User: Here are the target, a DUF1834 domain-containing protein from Arcobacteraceae, and a starting antibody Fv. How does the design sit?

Target: MQEYEEELKKTLKSVTDNVDTYFGEFSSLNDIKIDPKKMPAIYVDFLGENPINSYQQKLSFSLYLVAASFSKNEKTRDEKRYDIYSLIKEVNKTLHLKPILESEPIKLKSSKKILDAKAQNAYLVIFKKDIEFNIETNLLEGEDFE

Starting design: VH: QVQLQESGPGLVKPSETLSLTCTVSGGSVSKKSYAWGWIRQPPGKGLEWIGSIFPDGPTNYNPSLKSRVTISVDTSKNQFSLKMNSMTAADTAVYYCARERRLKKKKKKSRYPTAIDYWGQGTLVTVSS VL: QSALTQPPSVSGAPGQRVAISCTGSSAKILYSYYLHWYQQLPRTAPKLLIYGNDDRPSGVPDRFSGSQSGTSASLVITGLQPEDEADYFCQSRVGMFYPAVFGTGTKVTVL

In silico complex, binder last:
Amino acid sequence: MQEYEEELKKTLKSVTDNVDTYFGEFSSLNDIKIDPKKMPAIYVDFLGENPINSYQQKLSFSLYLVAASFSKNEKTRDEKRYDIYSLIKEVNKTLHLKPILESEPIKLKSSKKILDAKAQNAYLVIFKKDIEFNIETNLLEGEDFE
Amino acid sequence: QVQLQESGPGLVKPSETLSLTCTVSGGSVSKKSYAWGWIRQPPGKGLEWIGSIFPDGPTNYNPSLKSRVTISVDTSKNQFSLKMNSMTAADTAVYYCARERRLKKKKKKSRYPTAIDYWGQGTLVTVSS
Amino acid sequence: QSALTQPPSVSGAPGQRVAISCTGSSAKILYSYYLHWYQQLPRTAPKLLIYGNDDRPSGVPDRFSGSQSGTSASLVITGLQPEDEADYFCQSRVGMFYPAVFGTGTKVTVL
């Protein structure tokens, strides 16, 4: 699982340098403090695995796509909020039909807004994008040649 | 010891369907860790992988051939088969059946290589009118 | 056609070292995936020579070795013997549900 998460993060770095593993950063609005030098950002959250057949399993991830505005000016905030739409588009282009290691091509699921509010030091827009892809099972071991 | 033997016609007319069968002895086609494949080699030329099948039904085909190839398994006869439609002279080749297997690396790895560890003797199929 | 290029032929005298390259058009194909080598003696079926880049099946002499670096893989035969005169094919296999791809093949001639 780790190698697929690492490769997914590496792939997403073509969209932004600010790609990291999700550790619950958005579990509470009062705890959110945004570093302006680390925007836009993508956080990767492994959700789980499910067997498909004797040879394959499905991996599921959520991607948190984050844009922030630090300006109190309404027009500037609107323009910065619209940066999230560009981020979504670039993530979709980067991942569309792309395999991760030996996987089947990624399936892009829904993207939905989960936060559009003022945080401690910024106006935030966060979208949660769900993706999935099928990999070879880790439930079957290889055999010795003889 | 596992042995693979191809059988089928050596001569096929253009536009007709090739049908080959591979009989497996000394092992079972039903073992989940094995895939069963077909490879061809035009006389004096290189190898072309056609496709493979797992006993539970999943298949894997060469994209350039996928539209006219079907591989199937008959567990009751311990056999697997190749059908290739719309044969032309360019399809003249030696056809090999093969076993594909997930193998352990000597240095432990998280992913296992899948290699062809046994080949049949091959059967020449000529496409001619 | 195949994305794996091999030299059409290589030659060496008995006891010499020969190397066969296998070059992909993408480092991801070779670097991230396992590559296998098959030996085909004249008028016979191929047999597995090296699997998983560098592992030898039981019964394959240790004068055969495989390696991978960057966008290229190599099969090395040391102590070349007359019976090593054969065709050699590399094969890329991304995973069990991805198409396998053979290299263009290399004829080894023992002088």

Model: It sits mainly on target loops, around Y55 and the acidic tail from L140 to F145. All structures here, and all verdicts on whether a mutation helps, harms or maintains binding, are computed rather than measured. HC and LC mark the antibody's heavy and light chains, each numbered sequentially.

Target Y55 is surrounded by HC K32, F54, D56 and P58 and by LC M96 and F97. CDR-H3 runs along the tail, where HC R102 and K104 form backbone hydrogen bonds with target E143 and HC R101 makes a salt bridge to it. HC L103, LC L48 and LC P57 rest against target F145.

User: What happens with HC D56W, HC L103F and LC P57F together?

Model: The design comes out behind in the prediction. HC D56, in CDR-H2, hydrogen-bonds to target S54 and touches Y55, while the other two original residues meet target F145. Large aromatic rings may crowd both sites, but the mutant cannot be placed reliably and no mutation can be singled out.

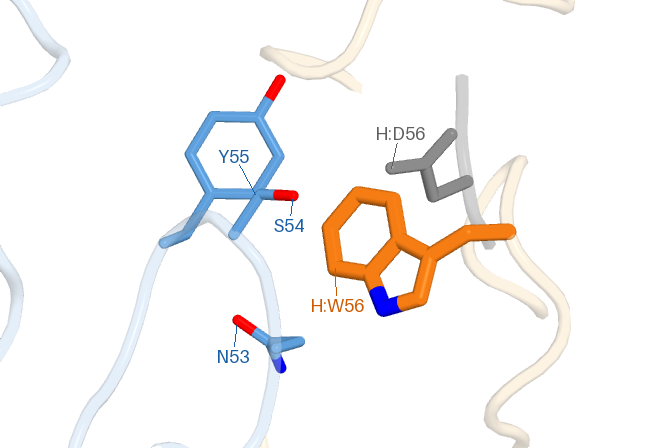
HC D56W near target N53, S54 and Y55, with the old side chain in gray, the new one in orange and target residues in blue. Dashes in these pictures mark polar contacts in a single prediction; the text counts only contacts that most of the models share.

User: What about HC Y34H, F54L and R102S with LC S26L?

Model: The modelled interface improves, making this the best design so far. In CDR-H1, HC Y34 only grazes target E143, whereas histidine hydrogen-bonds to it. HC L54 keeps the contact with target Y55. HC S102 loses arginine's bond to the backbone of target L140 but retains the backbone pairing with E143, which needs no long side chain. LC position 26 has no lasting contact either way.

The pose also shifts: HC D56 now hydrogen-bonds to target Y55 and HC S110 to target E102, while HC K32 leaves Y55. The histidine bond is a plausible contributor, but the four mutations share the credit.

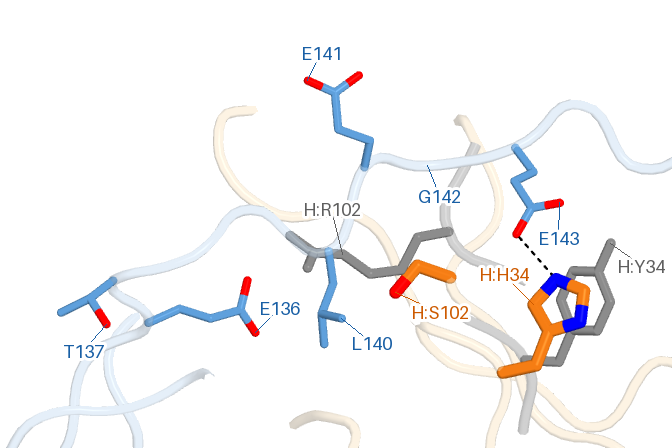
HC R102S and Y34H beside target E136, T137 and L140 to E143.

User: With those carried forward, what does HC P58G do?

Model: Its predicted effect is negative. This CDR-H2 proline lies against target N53 and Y55. Glycine removes the ring and frees the backbone, which could cost both packing and loop shape, though the mutant's position is too uncertain to confirm that.

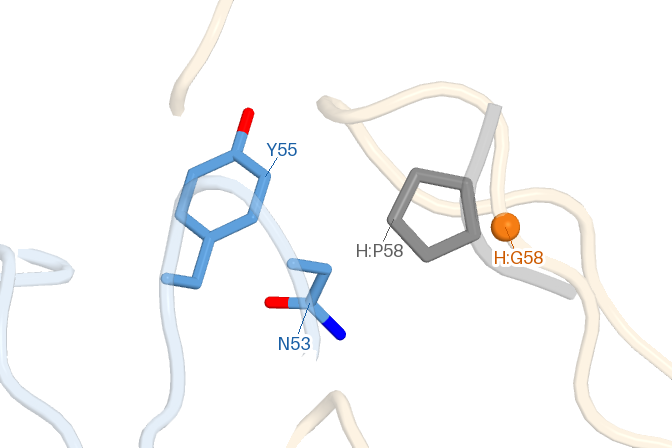
HC P58G laid onto the earlier design's pose, near target N53 and Y55.

User: And HC D56S, in the same loop?

Model: That design comes out far behind in the prediction, with no dependable pose. The aspartate both hydrogen-bonds to target Y55 and packs against it. Serine is still polar but shorter and uncharged, so the site probably depends on aspartate's reach or charge.

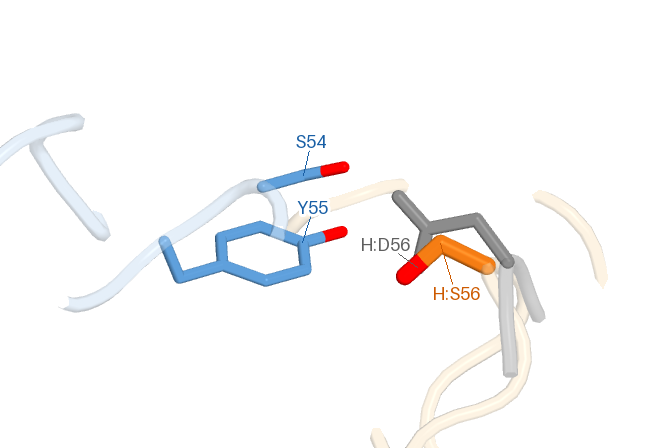
HC D56S laid onto the earlier design's pose, near target S54 and Y55.

User: How does HC L103N fare alongside LC S58L and F97K?

Model: The modelled interface deteriorates sharply. In the best design so far, HC L103 contacts target F145, LC S58 hydrogen-bonds to target E146, and LC F97, in CDR-L3, nestles against target Y55, Q56 and L140. The mutations make two hydrophobic side chains polar and remove a hydroxyl. Any of these could hurt, and no trustworthy pose emerges to separate them.

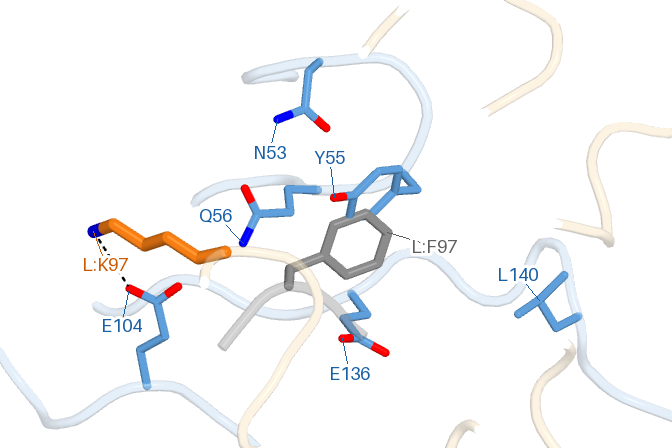
LC F97K among target N53, Y55, Q56, E104, E136 and L140.

User: What does LC Y33H change?

Model: The predicted effect is neutral, so the tyrosine stays. In CDR-L1 it leans on target P105, while histidine finds no consistent partner. LC Y31 gains contact with target K98 as a few other contacts fade, including the HC S110 bond to target E102. The tyrosine's packing appears dispensable here.

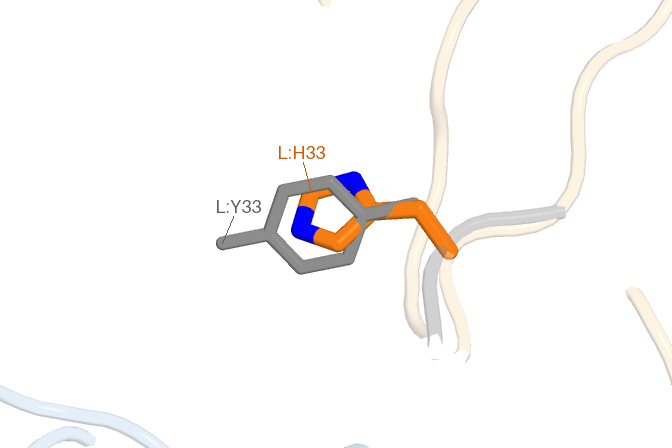
LC Y33H, with the old binder laid onto the new pose and no target residue close enough to be drawn.

User: Suppose HC R111N is combined with LC S32M and F97Q.

Model: The predicted effect is strongly negative, and the binding arrangement is unresolved. HC R111, in CDR-H3, hydrogen-bonds with target E102 and lies against E136, acidic surroundings that suit arginine. Asparagine lacks its length and charge. Methionine adds bulk where LC S32 meets target P99, and glutamine removes the LC F97 ring. Their separate costs are unknown.

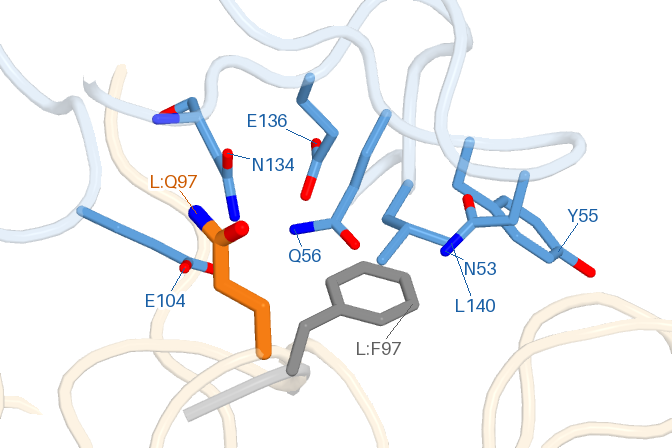
LC F97Q laid onto the earlier design's pose, among target N53, Y55, Q56, E104, N134, E136 and L140.

User: What about LC F97Y alone?

Model: It falls far behind in the prediction, although it adds only a hydroxyl. Without a reliable pose the reason is an inference: the space by target Y55, Q56 and L140 may need a snug, nonpolar ring. That would also fit the lysine and glutamine designs, though those carry other mutations.

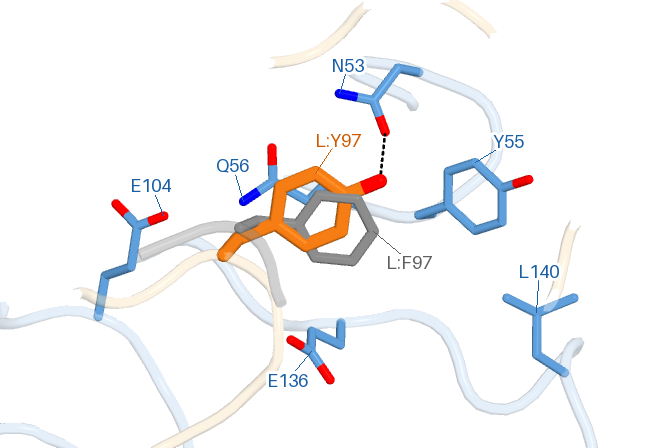
LC F97Y among target N53, Y55, Q56, E104, E136 and L140.

User: How does HC S110G do?

Model: It comes out ahead in the prediction and becomes the best design so far. The CDR-H3 serine's hydrogen bond to target E102 disappears, and glycine merely brushes L101 and E102. Elsewhere, HC K32 regains its backbone bond to target Y55 and touches L139, and HC S33 again bonds to target E143, while HC D56 loses its bond to Y55. The local contacts don't explain the gain; glycine may let the loop settle more comfortably.

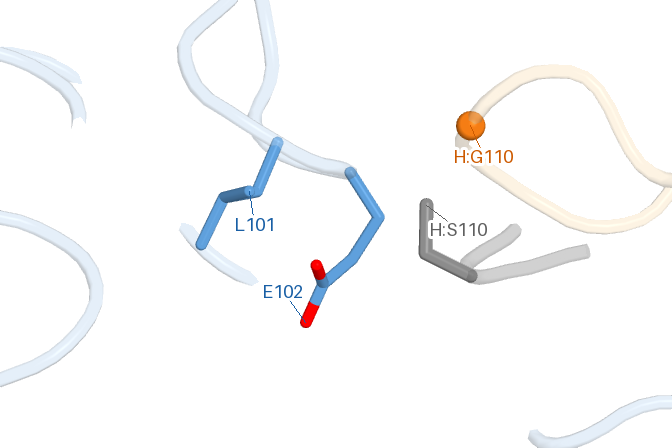
HC S110G near target L101 and E102, with the old binder laid onto the new pose.

User: Keeping that glycine, what does LC Y33K do?

Model: The modelled interface deteriorates, so the mutation is dropped. Tyrosine now rests on target P99, whereas lysine hardly reaches L101 and E102 and forms no salt bridge. LC Y31 picks up target P99, but LC F97 loses target L140. Packing seems to be given up without a charge pair in return.

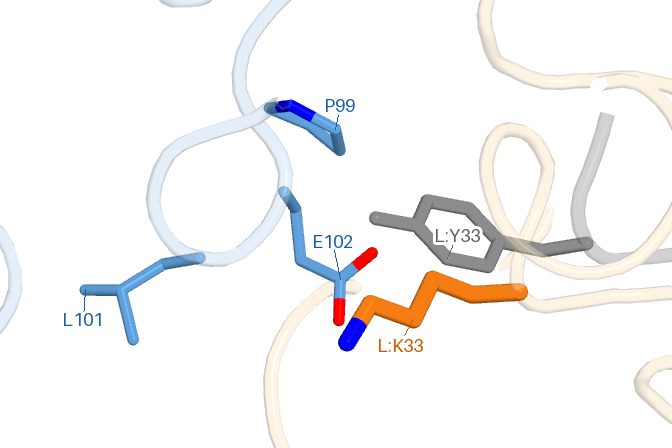
LC Y33K near target P99, L101 and E102.

User: And HC L54Y, S102Y, K104R and G110R together?

Model: This design lands far behind in the prediction and has no convincing pose. HC L54 contacts target Y55, HC S102 and K104 pair with the backbone of target E143, and HC G110 lies near target E102. Every replacement is larger, so crowding is plausible. Yet the starting design accommodates large residues at HC 54 and 102, and the cause remains open.

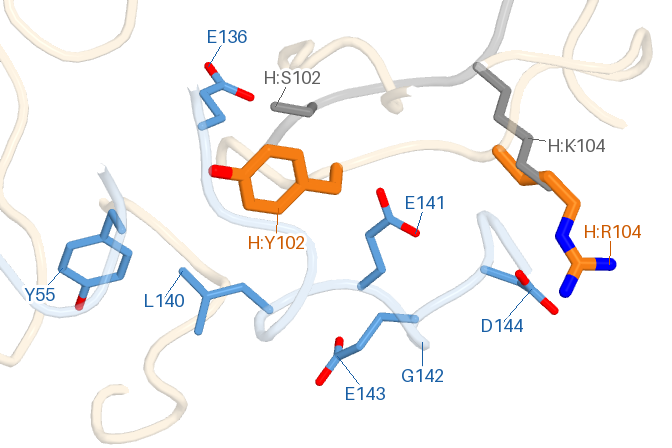
HC S102Y and K104R near target Y55, E136 and L140 to D144.

User: What comes of HC T59A with LC S32A and L35I?

Model: The predicted effect is positive, giving a new best design so far. LC S32 has no stable contact at this stage, but alanine packs against target P99, a natural partner for a methyl group. HC 59 and LC 35 make no regular target contact before or after, so any effect of theirs is probably indirect. HC D56 recovers its bond to target Y55 and HC R101 packs against target E143, while the contacts HC K32 and S33 had picked up vanish. No mutation is isolated as the cause.

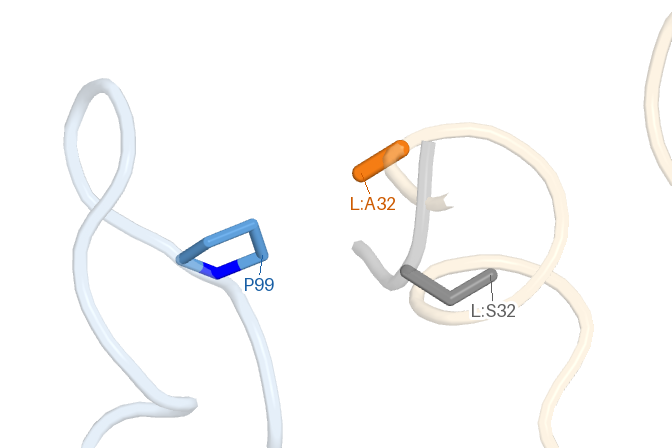
LC S32A beside target P99, with the old binder laid onto the new pose.

User: On that design, how does HC L103I fare?

Model: Isoleucine comes out behind in the prediction. Like leucine it touches target F145, but HC D117 loses that ring and HC R101 loses its packing on target E143, even as LC Y51 gains F145. Branching next to the backbone may disturb CDR-H3 where it pairs with the tail, so shape seems to matter as well as hydrophobicity.

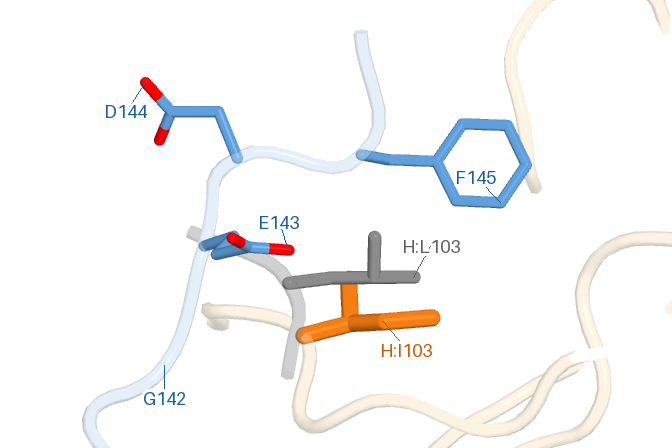
HC L103I beside target G142, E143, D144 and F145.

User: What does LC Y33K do in the present background?

Model: Here the modelled interface improves, and the lysine is kept. Tyrosine packs against target P99 and P105 and bonds to the backbone of S103; lysine trades all that for a salt bridge with target E102. HC R111 gains a backbone bond to E102, and LC A27 and Y31 reach target L97, though LC A32 leaves P99. The two lysine designs differ only by HC T59A, LC S32A and LC L35I, which presumably help position it to meet the glutamate.

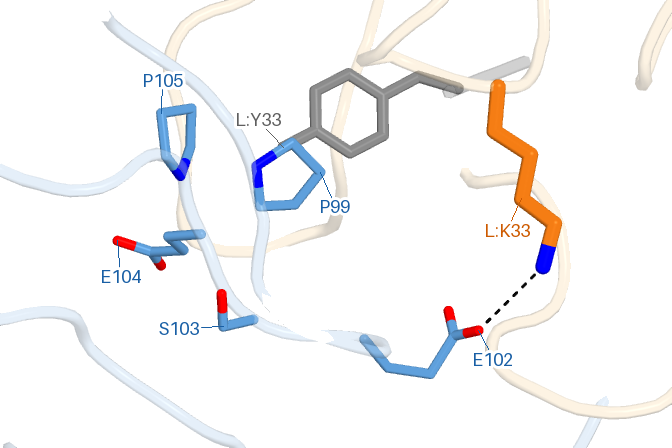
LC Y33K among target P99, E102, S103, E104 and P105.

User: Which design is best overall?

Model: That last one, carrying HC Y34H, F54L, T59A, R102S and S110G with LC S26L, S32A, L35I and Y33K. It comes out far ahead of the start in the prediction, with moderate confidence in its interface.

Final design: VH: QVQLQESGPGLVKPSETLSLTCTVSGGSVSKKSHAWGWIRQPPGKGLEWIGSILPDGPANYNPSLKSRVTISVDTSKNQFSLKMNSMTAADTAVYYCARERSLKKKKKKGRYPTAIDYWGQGTLVTVSS VL: QSALTQPPSVSGAPGQRVAISCTGSLAKILYAKYIHWYQQLPRTAPKLLIYGNDDRPSGVPDRFSGSQSGTSASLVITGLQPEDEADYFCQSRVGMFYPAVFGTGTKVTVL

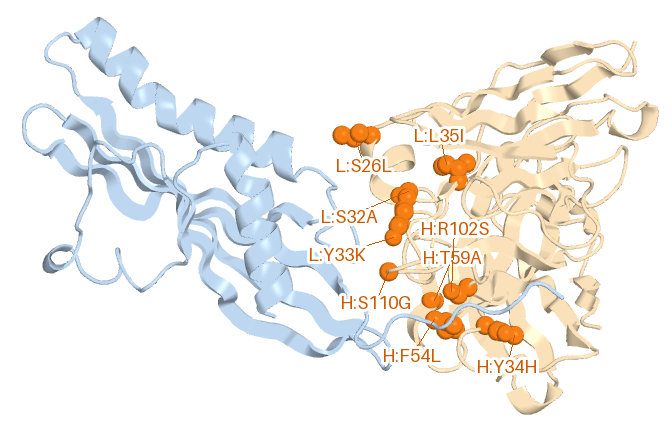
The whole final complex, with the target pale blue, the binder pale orange and side chains that differ from the start as orange spheres.

User: So what does this target want from a binder?

Model: Around target Y55, the predictions favor aspartate at HC 56, proline at HC 58 and phenylalanine at LC 97, with leucine accommodated at HC 54. Along the tail, they favor backbone pairing with target E143 through HC S102 and K104, hydrogen-bonding or basic partners at HC H34 and R101, and leucine at HC 103 against target F145. Near target E102, they favor glycine at HC 110 and positive charge from HC R111 and LC K33, the latter only where it forms its salt bridge.

They disfavor polar replacements at LC 97, even tyrosine, along with trimming HC D56 or P58, isoleucine at HC 103, and enlarging several interface side chains at once.